The target was the putative monooxygenase YcnE from Marinilabiliaceae.

Target sequence: MILITVNFYPSAKHKEDFVLAFNKLAEASRKEDGCITYDIYPKGDGSSEFFLLEKWESKAKLDAHGKSAHFVEFMNAPKEWYEKETKITVYNAKEIE

Starting minibinder sequence: RRRRDEAELEEFIRLVAQNPGARRTLDLGNVEFELENDDDGTLTVRIPDLGIVVEADADDPEARSVILDFLWDLADWPR

The predicted pose of the binder on its target:
Amino acid sequence: MILITVNFYPSAKHKEDFVLAFNKLAEASRKEDGCITYDIYPKGDGSSEFFLLEKWESKAKLDAHGKSAHFVEFMNAPKEWYEKETKITVYNAKEIE
Amino acid sequence: RRRRDEAELEEFIRLVAQNPGARRTLDLGNVEFELENDDDGTLTVRIPDLGIVVEADADDPEARSVILDFLWDLADWPR
């Protein structure tokens, strides 16, 4: 299982742009074969920061996601939307239970 | 640029991951990125054109393989 976390830092000015684009990405991604989890959380303090948790059944399923049109479109969004670099962390994970 | 060599990219990533403190910049024609192996064993890939940074355990071959496929896909991206 591949576990991915993402920290997004959209500016307040572009928060609505980010949310619309992300909802499109998430809707398509959740329908992909091998997508176990695709959940985003606002920080909840009035900031524009978001945290995404992804779980994928395998590397092969994640690789297919990385080639998808919805992923490519999202990744091509203007970098000016963000106050700082989007941080992606990749884990090779085993469920304890 | 017109050269693609997945084996060369894989070897480059592997060499950086095996050398704590290593820092290298690579340009694949369509994308430039910086690989760094931090002293704490974190492999960091910075991709300025996309405004992203990707992190993984330098000692995890599966996580490195995920990064390799991602960078390879980016090198072929039409932009």

All structures and binding outcomes described here were predicted by computer, and none was measured.

## Variant 1: p.Arg46Tyr

The mutation p.Arg46Tyr, in the binder's third strand, was predicted to impair binding severely. Arg46 had packed against target Glu85 and formed a salt bridge with it, whereas the variant could not be placed reliably on the target. Tyrosine has no positive charge to offer a carboxylate, so loss of the ion pair was a likely cause. The starting design remained the parent sequence.

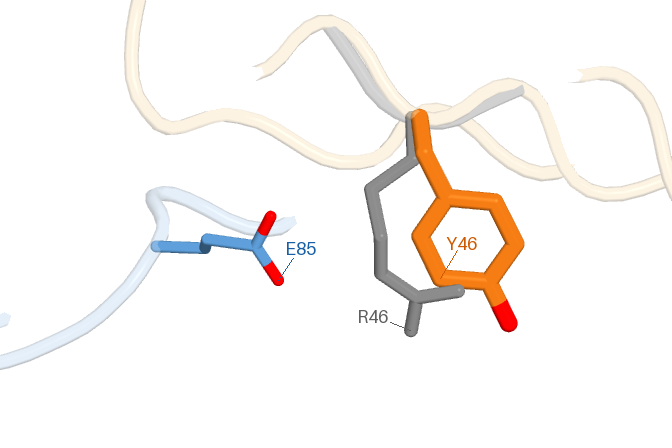
Close-up of p.Arg46Tyr overlaid on the parent's pose, with the old side chain in gray, the new one in orange and target Glu85 in blue. Each close-up shows one of several predicted models, with close polar atoms joined by dashes; the text goes by what most predictions agree on, which may be fewer bonds.

## Variant 2: p.Val53Gln

In the binder's fourth strand, p.Val53Gln was predicted to impair binding greatly and was dropped. Val53 had made backbone hydrogen bonds with target Thr86 and Ile88, pairing the two proteins' strands, while resting against target Glu85 and Lys87. No dependable complex emerged with glutamine. Valine is β-branched and favors an extended backbone, so a flexible, polar replacement may have weakened both the pairing and the packing.

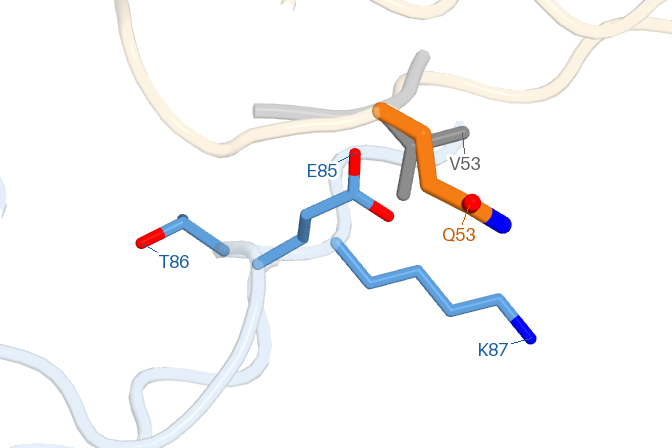
The p.Val53Gln variant superimposed on the parent's pose, beside target Glu85, Thr86 and Lys87.

## Variant 3: p.Val54Ile

Predicted binding was sharply impaired by p.Val54Ile, also in the fourth strand, and the parent sequence stood. Binder Val54 had lain against target Ile88, but with isoleucine the binder's placement became uncertain. The mutation preserved hydrophobicity and β-branching and added only a methylene group, which suggested a site with little spare room.

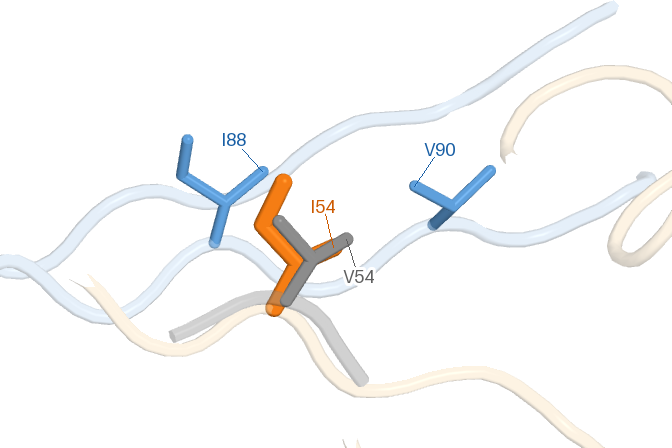
Target Ile88 and Val90 with p.Val54Ile, shown in the parent's pose.

## Variant 4: p.Glu6Leu

The first-helix mutation p.Glu6Leu was predicted to improve binding, and it became part of the parent sequence. Neither glutamate nor leucine made a persistent contact with the target, so the contacts did not explain the gain. Leucine favors helices and might have steadied the binder's own fold.

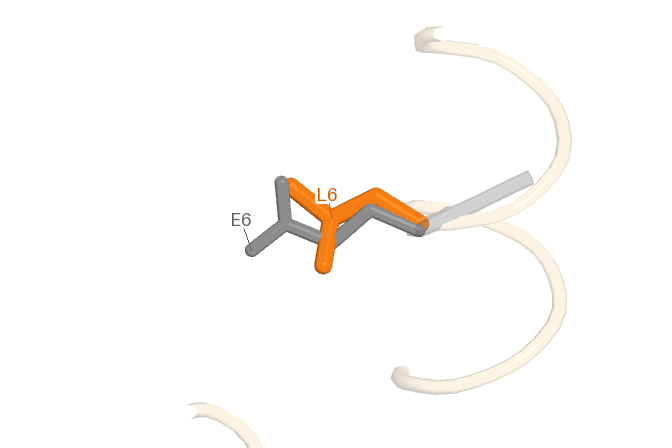
The site of p.Glu6Leu, with no target residue near enough to be drawn.

## Variant 5: p.Glu62Lys

The charge reversal p.Glu62Lys, in the binder's second helix, was predicted to impair binding strongly and was not kept. Glu62 had sat against target Lys59 and Asn92, and the lysine variant had no well-defined binding mode. Repulsion between the new positive charge and target Lys59 was a plausible reason.

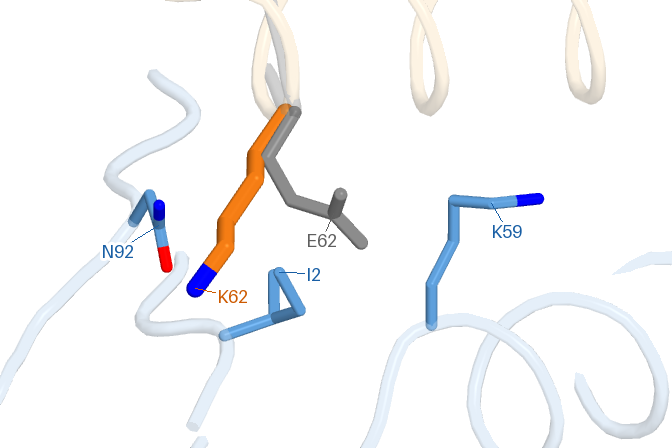
The p.Glu62Lys variant laid over the parent's pose, with target Ile2, Lys59 and Asn92.

## Variant 6: p.Arg79Glu

At the binder's C-terminus, p.Arg79Glu left predicted binding essentially unchanged, so the parent sequence was retained. Arg79 had only grazed target Asn76, and glutamate found no lasting partner on the target. This loop position appeared too peripheral for its charge to matter much.

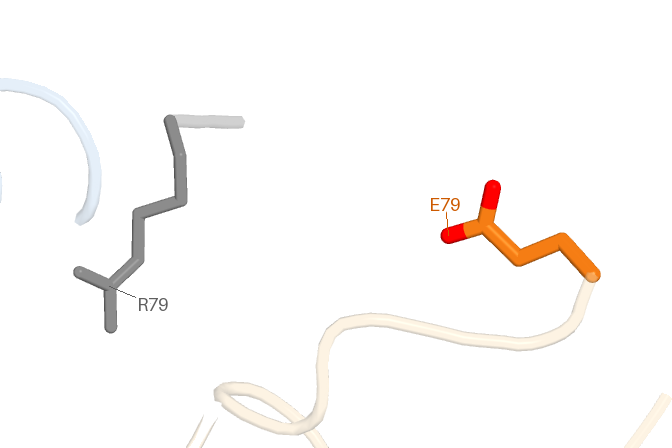
The site of p.Arg79Glu, with the parent binder overlaid on the variant's pose and no target residue within drawing range.

## Variant 7: p.Ala63Leu

Binding was predicted to improve with p.Ala63Leu, in the second helix, and the mutation joined p.Glu6Leu in the parent sequence. Binder Ala63 had scarcely reached target Val90, whereas leucine lay across target Val90, Tyr91 and Asn92. The larger hydrophobic side chain probably filled space over this strand that alanine had left open.

Nearby contacts shifted too. Binder Asp60 gained a hydrogen bond to target Asn92, and binder Glu62 exchanged its packing against that residue for a hydrogen bond. Binder Val66 no longer packed against target Val90.

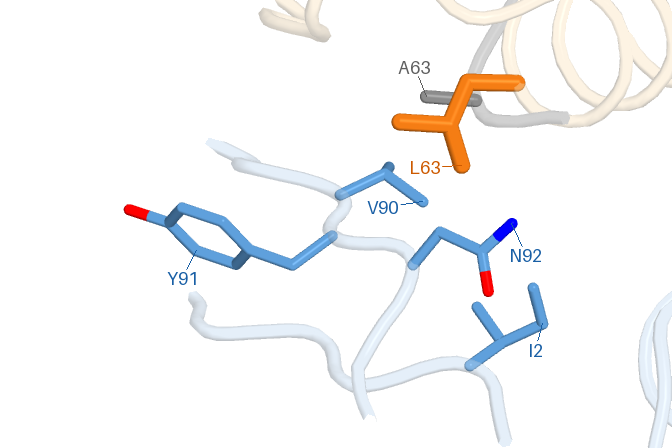
Close-up of p.Ala63Leu with target Ile2, Val90, Tyr91 and Asn92.

## Variant 8: p.Leu50Phe

The mutation p.Leu50Phe, in the loop before the fourth strand, was predicted to have little effect on binding and was not carried forward. Leucine and phenylalanine both made only glancing contact with target Met75, Asn76 and Lys79, and binder Ile52 lost its packing against target Thr86. The aromatic ring apparently added bulk without a closer fit.

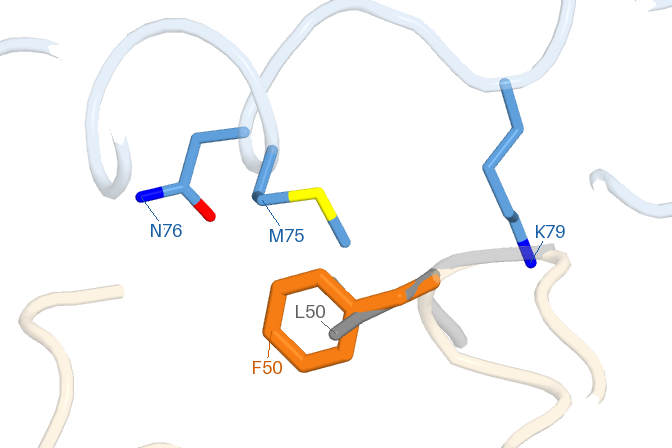
The p.Leu50Phe mutation alongside target Met75, Asn76 and Lys79.

## Variant 9: p.Glu55Asp

Shortening a fourth-strand side chain with p.Glu55Asp made no appreciable difference to predicted binding, and the parent sequence kept glutamate. Binder Glu55 had formed a salt bridge with target Lys87 and backbone hydrogen bonds with target Ile88 and Val90. Aspartate lost the bridge, preserved the backbone bonds and packed against target Thr89. Either the bridge contributed little or the new contact made up for it.

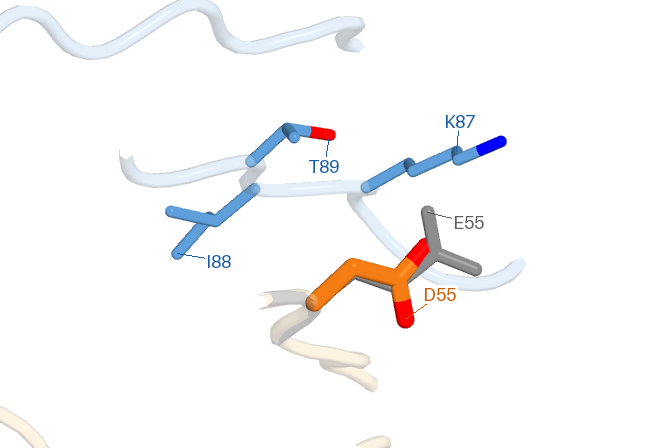
Close-up of p.Glu55Asp with target Lys87, Ile88 and Thr89.

## Variant 10: p.Glu62Arg

In the second helix, p.Glu62Arg was predicted to impair binding severely and was discarded. In the parent sequence, Glu62 packed against target Lys59 and hydrogen-bonded to target Asn92, but arginine gave no trustworthy arrangement of the two proteins. The similar outcomes for lysine and arginine strengthened the inference that a positive charge here was poorly tolerated beside target Lys59.

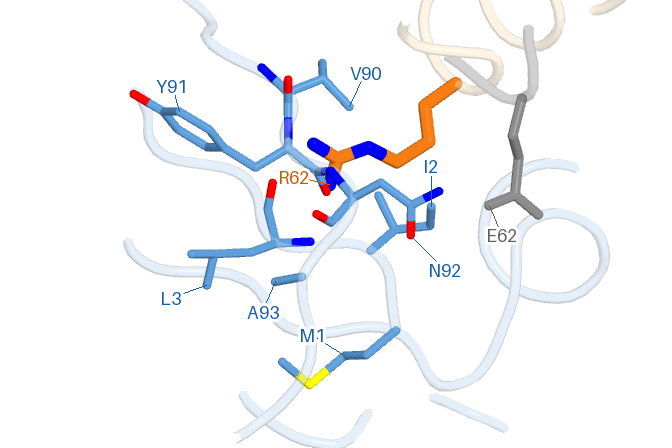
The p.Glu62Arg variant placed in the parent's pose, with target Met1 to Leu3 and Val90 to Ala93.

## Variant 11: p.Ile52Val

Predicted binding held steady with p.Ile52Val, in the fourth strand, and the parent sequence stayed as it was. Binder Ile52 had contacted target Met75 and Thr86, while valine contacted target Met75 and Ile88. Both side chains are hydrophobic and β-branched, and the smaller one seemed able to do much the same job between the target's helix and strand.

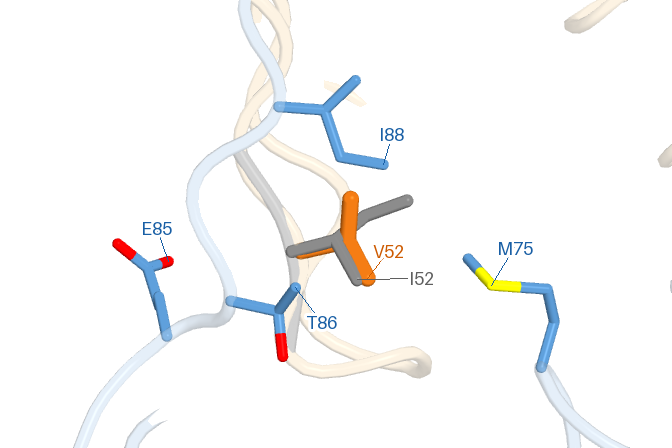
The p.Ile52Val mutation with target Met75, Glu85, Thr86 and Ile88.

## Variant 12: p.Ser65Asp

The second-helix mutation p.Ser65Asp was predicted to be neutral for binding and was not adopted. Binder Ser65 had both touched target Lys59 and hydrogen-bonded to it. Aspartate kept the packing but lost the hydrogen bond, and no salt bridge appeared despite the opposite charges. Target Lys59 was already paired with binder Asp69, which may have left little to gain from another carboxylate.

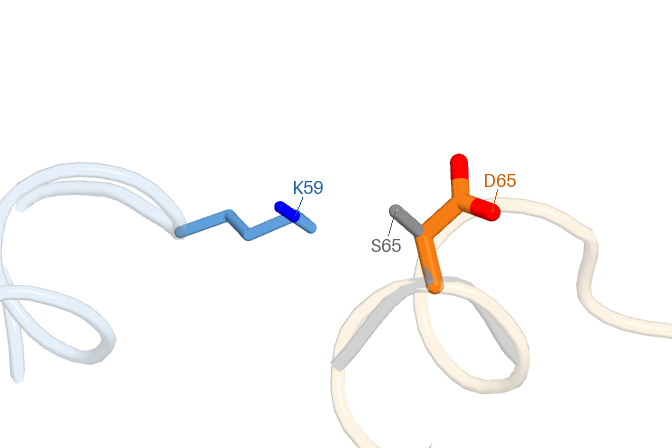
Close-up of p.Ser65Asp and target Lys59.

## Variant 13: p.Asp73Tyr

Further along the second helix, p.Asp73Tyr was predicted to impair binding greatly, so aspartate stayed in the parent sequence. Binder Asp73 had packed against target Lys67 in a salt bridge, and the variant could not be docked with any certainty. Removal of the negative charge, the bulk of the ring, or both could have been responsible.

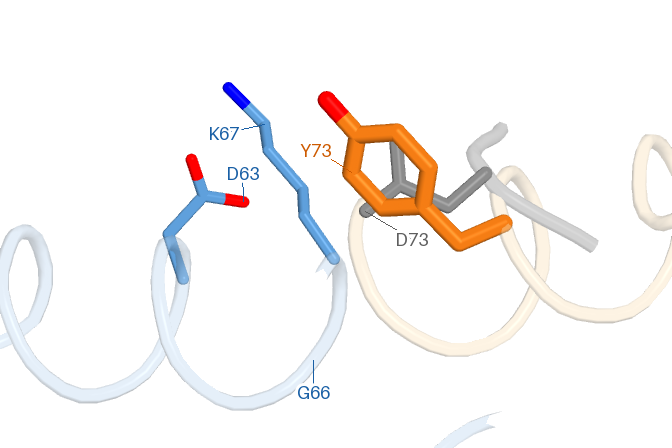
The p.Asp73Tyr mutation with target Asp63, Gly66 and Lys67.

## Variant 14: p.Glu55Lys

With p.Glu55Lys in the fourth strand, binding was predicted to remain about the same, and the mutation was set aside. The salt bridge to target Lys87 disappeared, although the new lysine packed against that residue and the backbone bonds to target Ile88 and Val90 persisted. Tolerance of a reversed charge suggested that this position contributed mainly through its backbone.

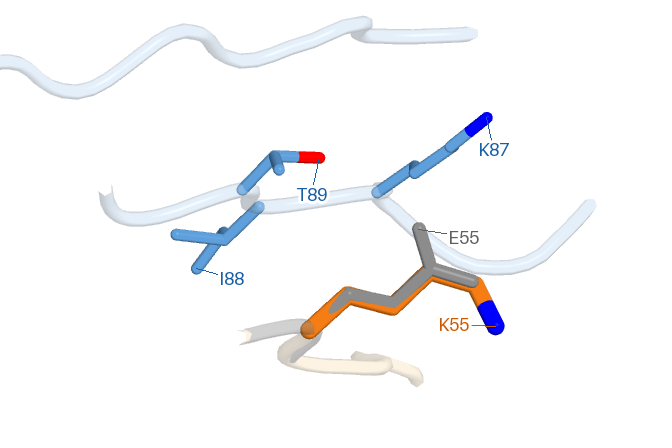
Target Lys87, Ile88 and Thr89 around the site of p.Glu55Lys.

## Variant 15: p.Glu55Arg

At the same position, p.Glu55Arg was predicted neither to improve nor to impair binding noticeably, leaving the parent sequence in place. Arginine gave up the salt bridge to target Lys87 and retained only the backbone hydrogen bonds with target Ile88 and Val90. Those bonds were common to glutamate, aspartate, lysine and arginine, again pointing to strand pairing as the feature that counted.

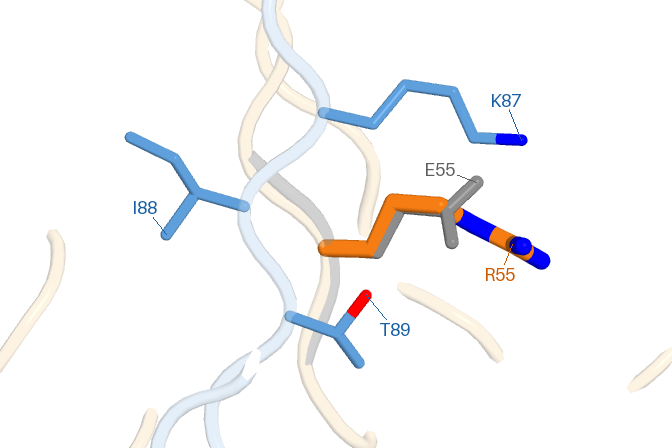
Close-up of p.Glu55Arg beside target Lys87, Ile88 and Thr89.

## Variant 16: p.Pro48Trp

The mutation p.Pro48Trp, in the loop between the third and fourth strands, was predicted to impair binding drastically and was left out. The backbone of binder Pro48 had hydrogen-bonded to target Lys79, and no reliable bound structure was obtained with tryptophan. Tryptophan could in principle make the same backbone bond, so that contact alone did not explain the result. Proline's rigid ring may have held the turn in a shape that positioned the fourth strand.

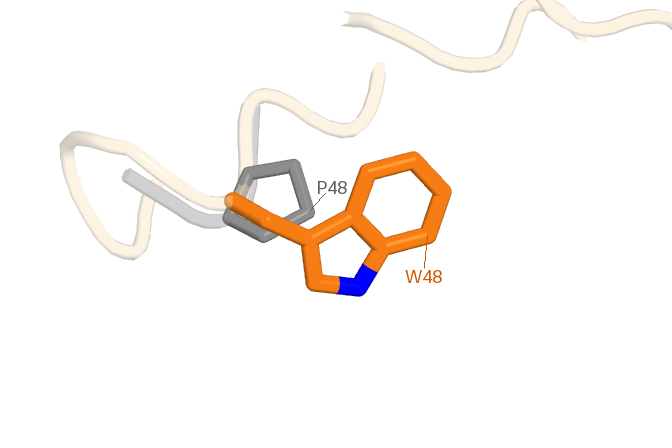
The p.Pro48Trp variant superimposed on the parent's pose, with no target residue close enough to show.

## Variant 17: p.Glu62Tyr

Little change in binding was predicted for p.Glu62Tyr, in the second helix, and it was not taken forward. Glu62 had packed against target Lys59 and hydrogen-bonded to target Asn92. Tyrosine lay against target Ile2, Lys59 and Asn92 and hydrogen-bonded to the backbone of Lys59.

Losses elsewhere may have offset the added packing. Binder Ser65 lost its hydrogen bond to target Lys59, binder Val66 its contact with target Leu62, and binder Asp73 its salt bridge to target Lys67. Since a large neutral residue was tolerated at binder position 62, lysine and arginine had more likely suffered from their positive charge than from their size or the missing carboxylate.

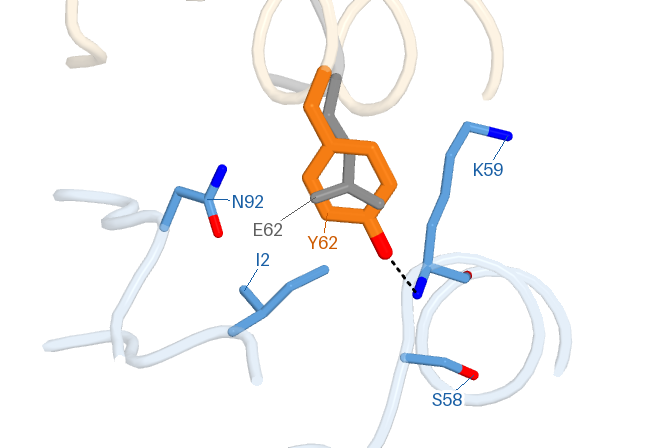
The p.Glu62Tyr mutation with target Ile2, Ser58, Lys59 and Asn92.

## The resulting design

The best design overall was variant 7, which carried p.Glu6Leu and p.Ala63Leu. Together they were predicted to improve binding greatly over the starting design, and the interface was modelled with confidence.

Final minibinder sequence: RRRRDLAELEEFIRLVAQNPGARRTLDLGNVEFELENDDDGTLTVRIPDLGIVVEADADDPELRSVILDFLWDLADWPR

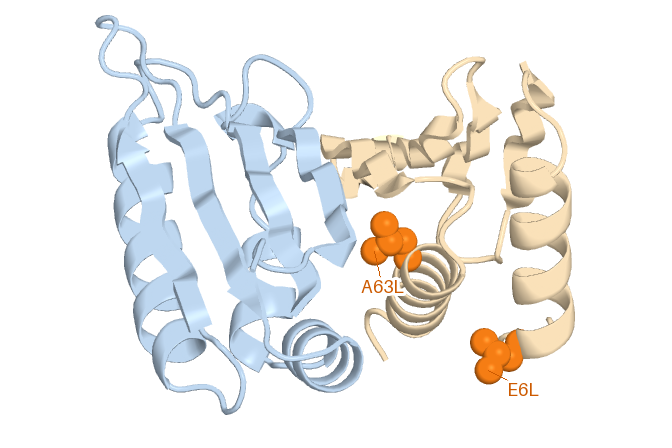
The whole final complex, with the target in pale blue, the binder in pale orange and the side chains introduced by p.Glu6Leu and p.Ala63Leu as orange spheres.

## What the predictions favored

The predictions favored a binder whose fourth strand paired with the target, through backbone hydrogen bonds from binder Gly51, Val53 and Glu55 to target Thr86, Ile88 and Val90. Compact, β-branched hydrophobic side chains suited the middle of that strand: isoleucine or valine at position 52, and valine at 53 and 54. Position 55 accepted either charge. Leading into the strand, the preferred binder residues were a positive Arg46 opposite target Glu85 and a rigid Pro48 in the turn.

The binder's second helix carried much of the remaining interface. Leucine was preferred to alanine at binder position 63, where it covered target Val90 to Asn92, and binder position 62 accepted glutamate or neutral tyrosine. The acidic binder residues Asp69 and Asp73 met target Lys59 and Lys67, respectively. Binder Phe70 and the nearby loop residue Trp77 together covered the hydrophobic patch of target Phe71, Val72 and Met75. Binder Asp69, Phe70 and Trp77 were never mutated, so their importance rested on modelled contacts alone. Away from the interface, leucine was favored at binder position 6 for reasons that remained uncertain.

The binder changes to avoid, according to the predictions, were a positive charge at position 62, glutamine at 53, even the slight extra bulk of isoleucine at 54, and large aromatic side chains in place of Arg46, Pro48 or Asp73.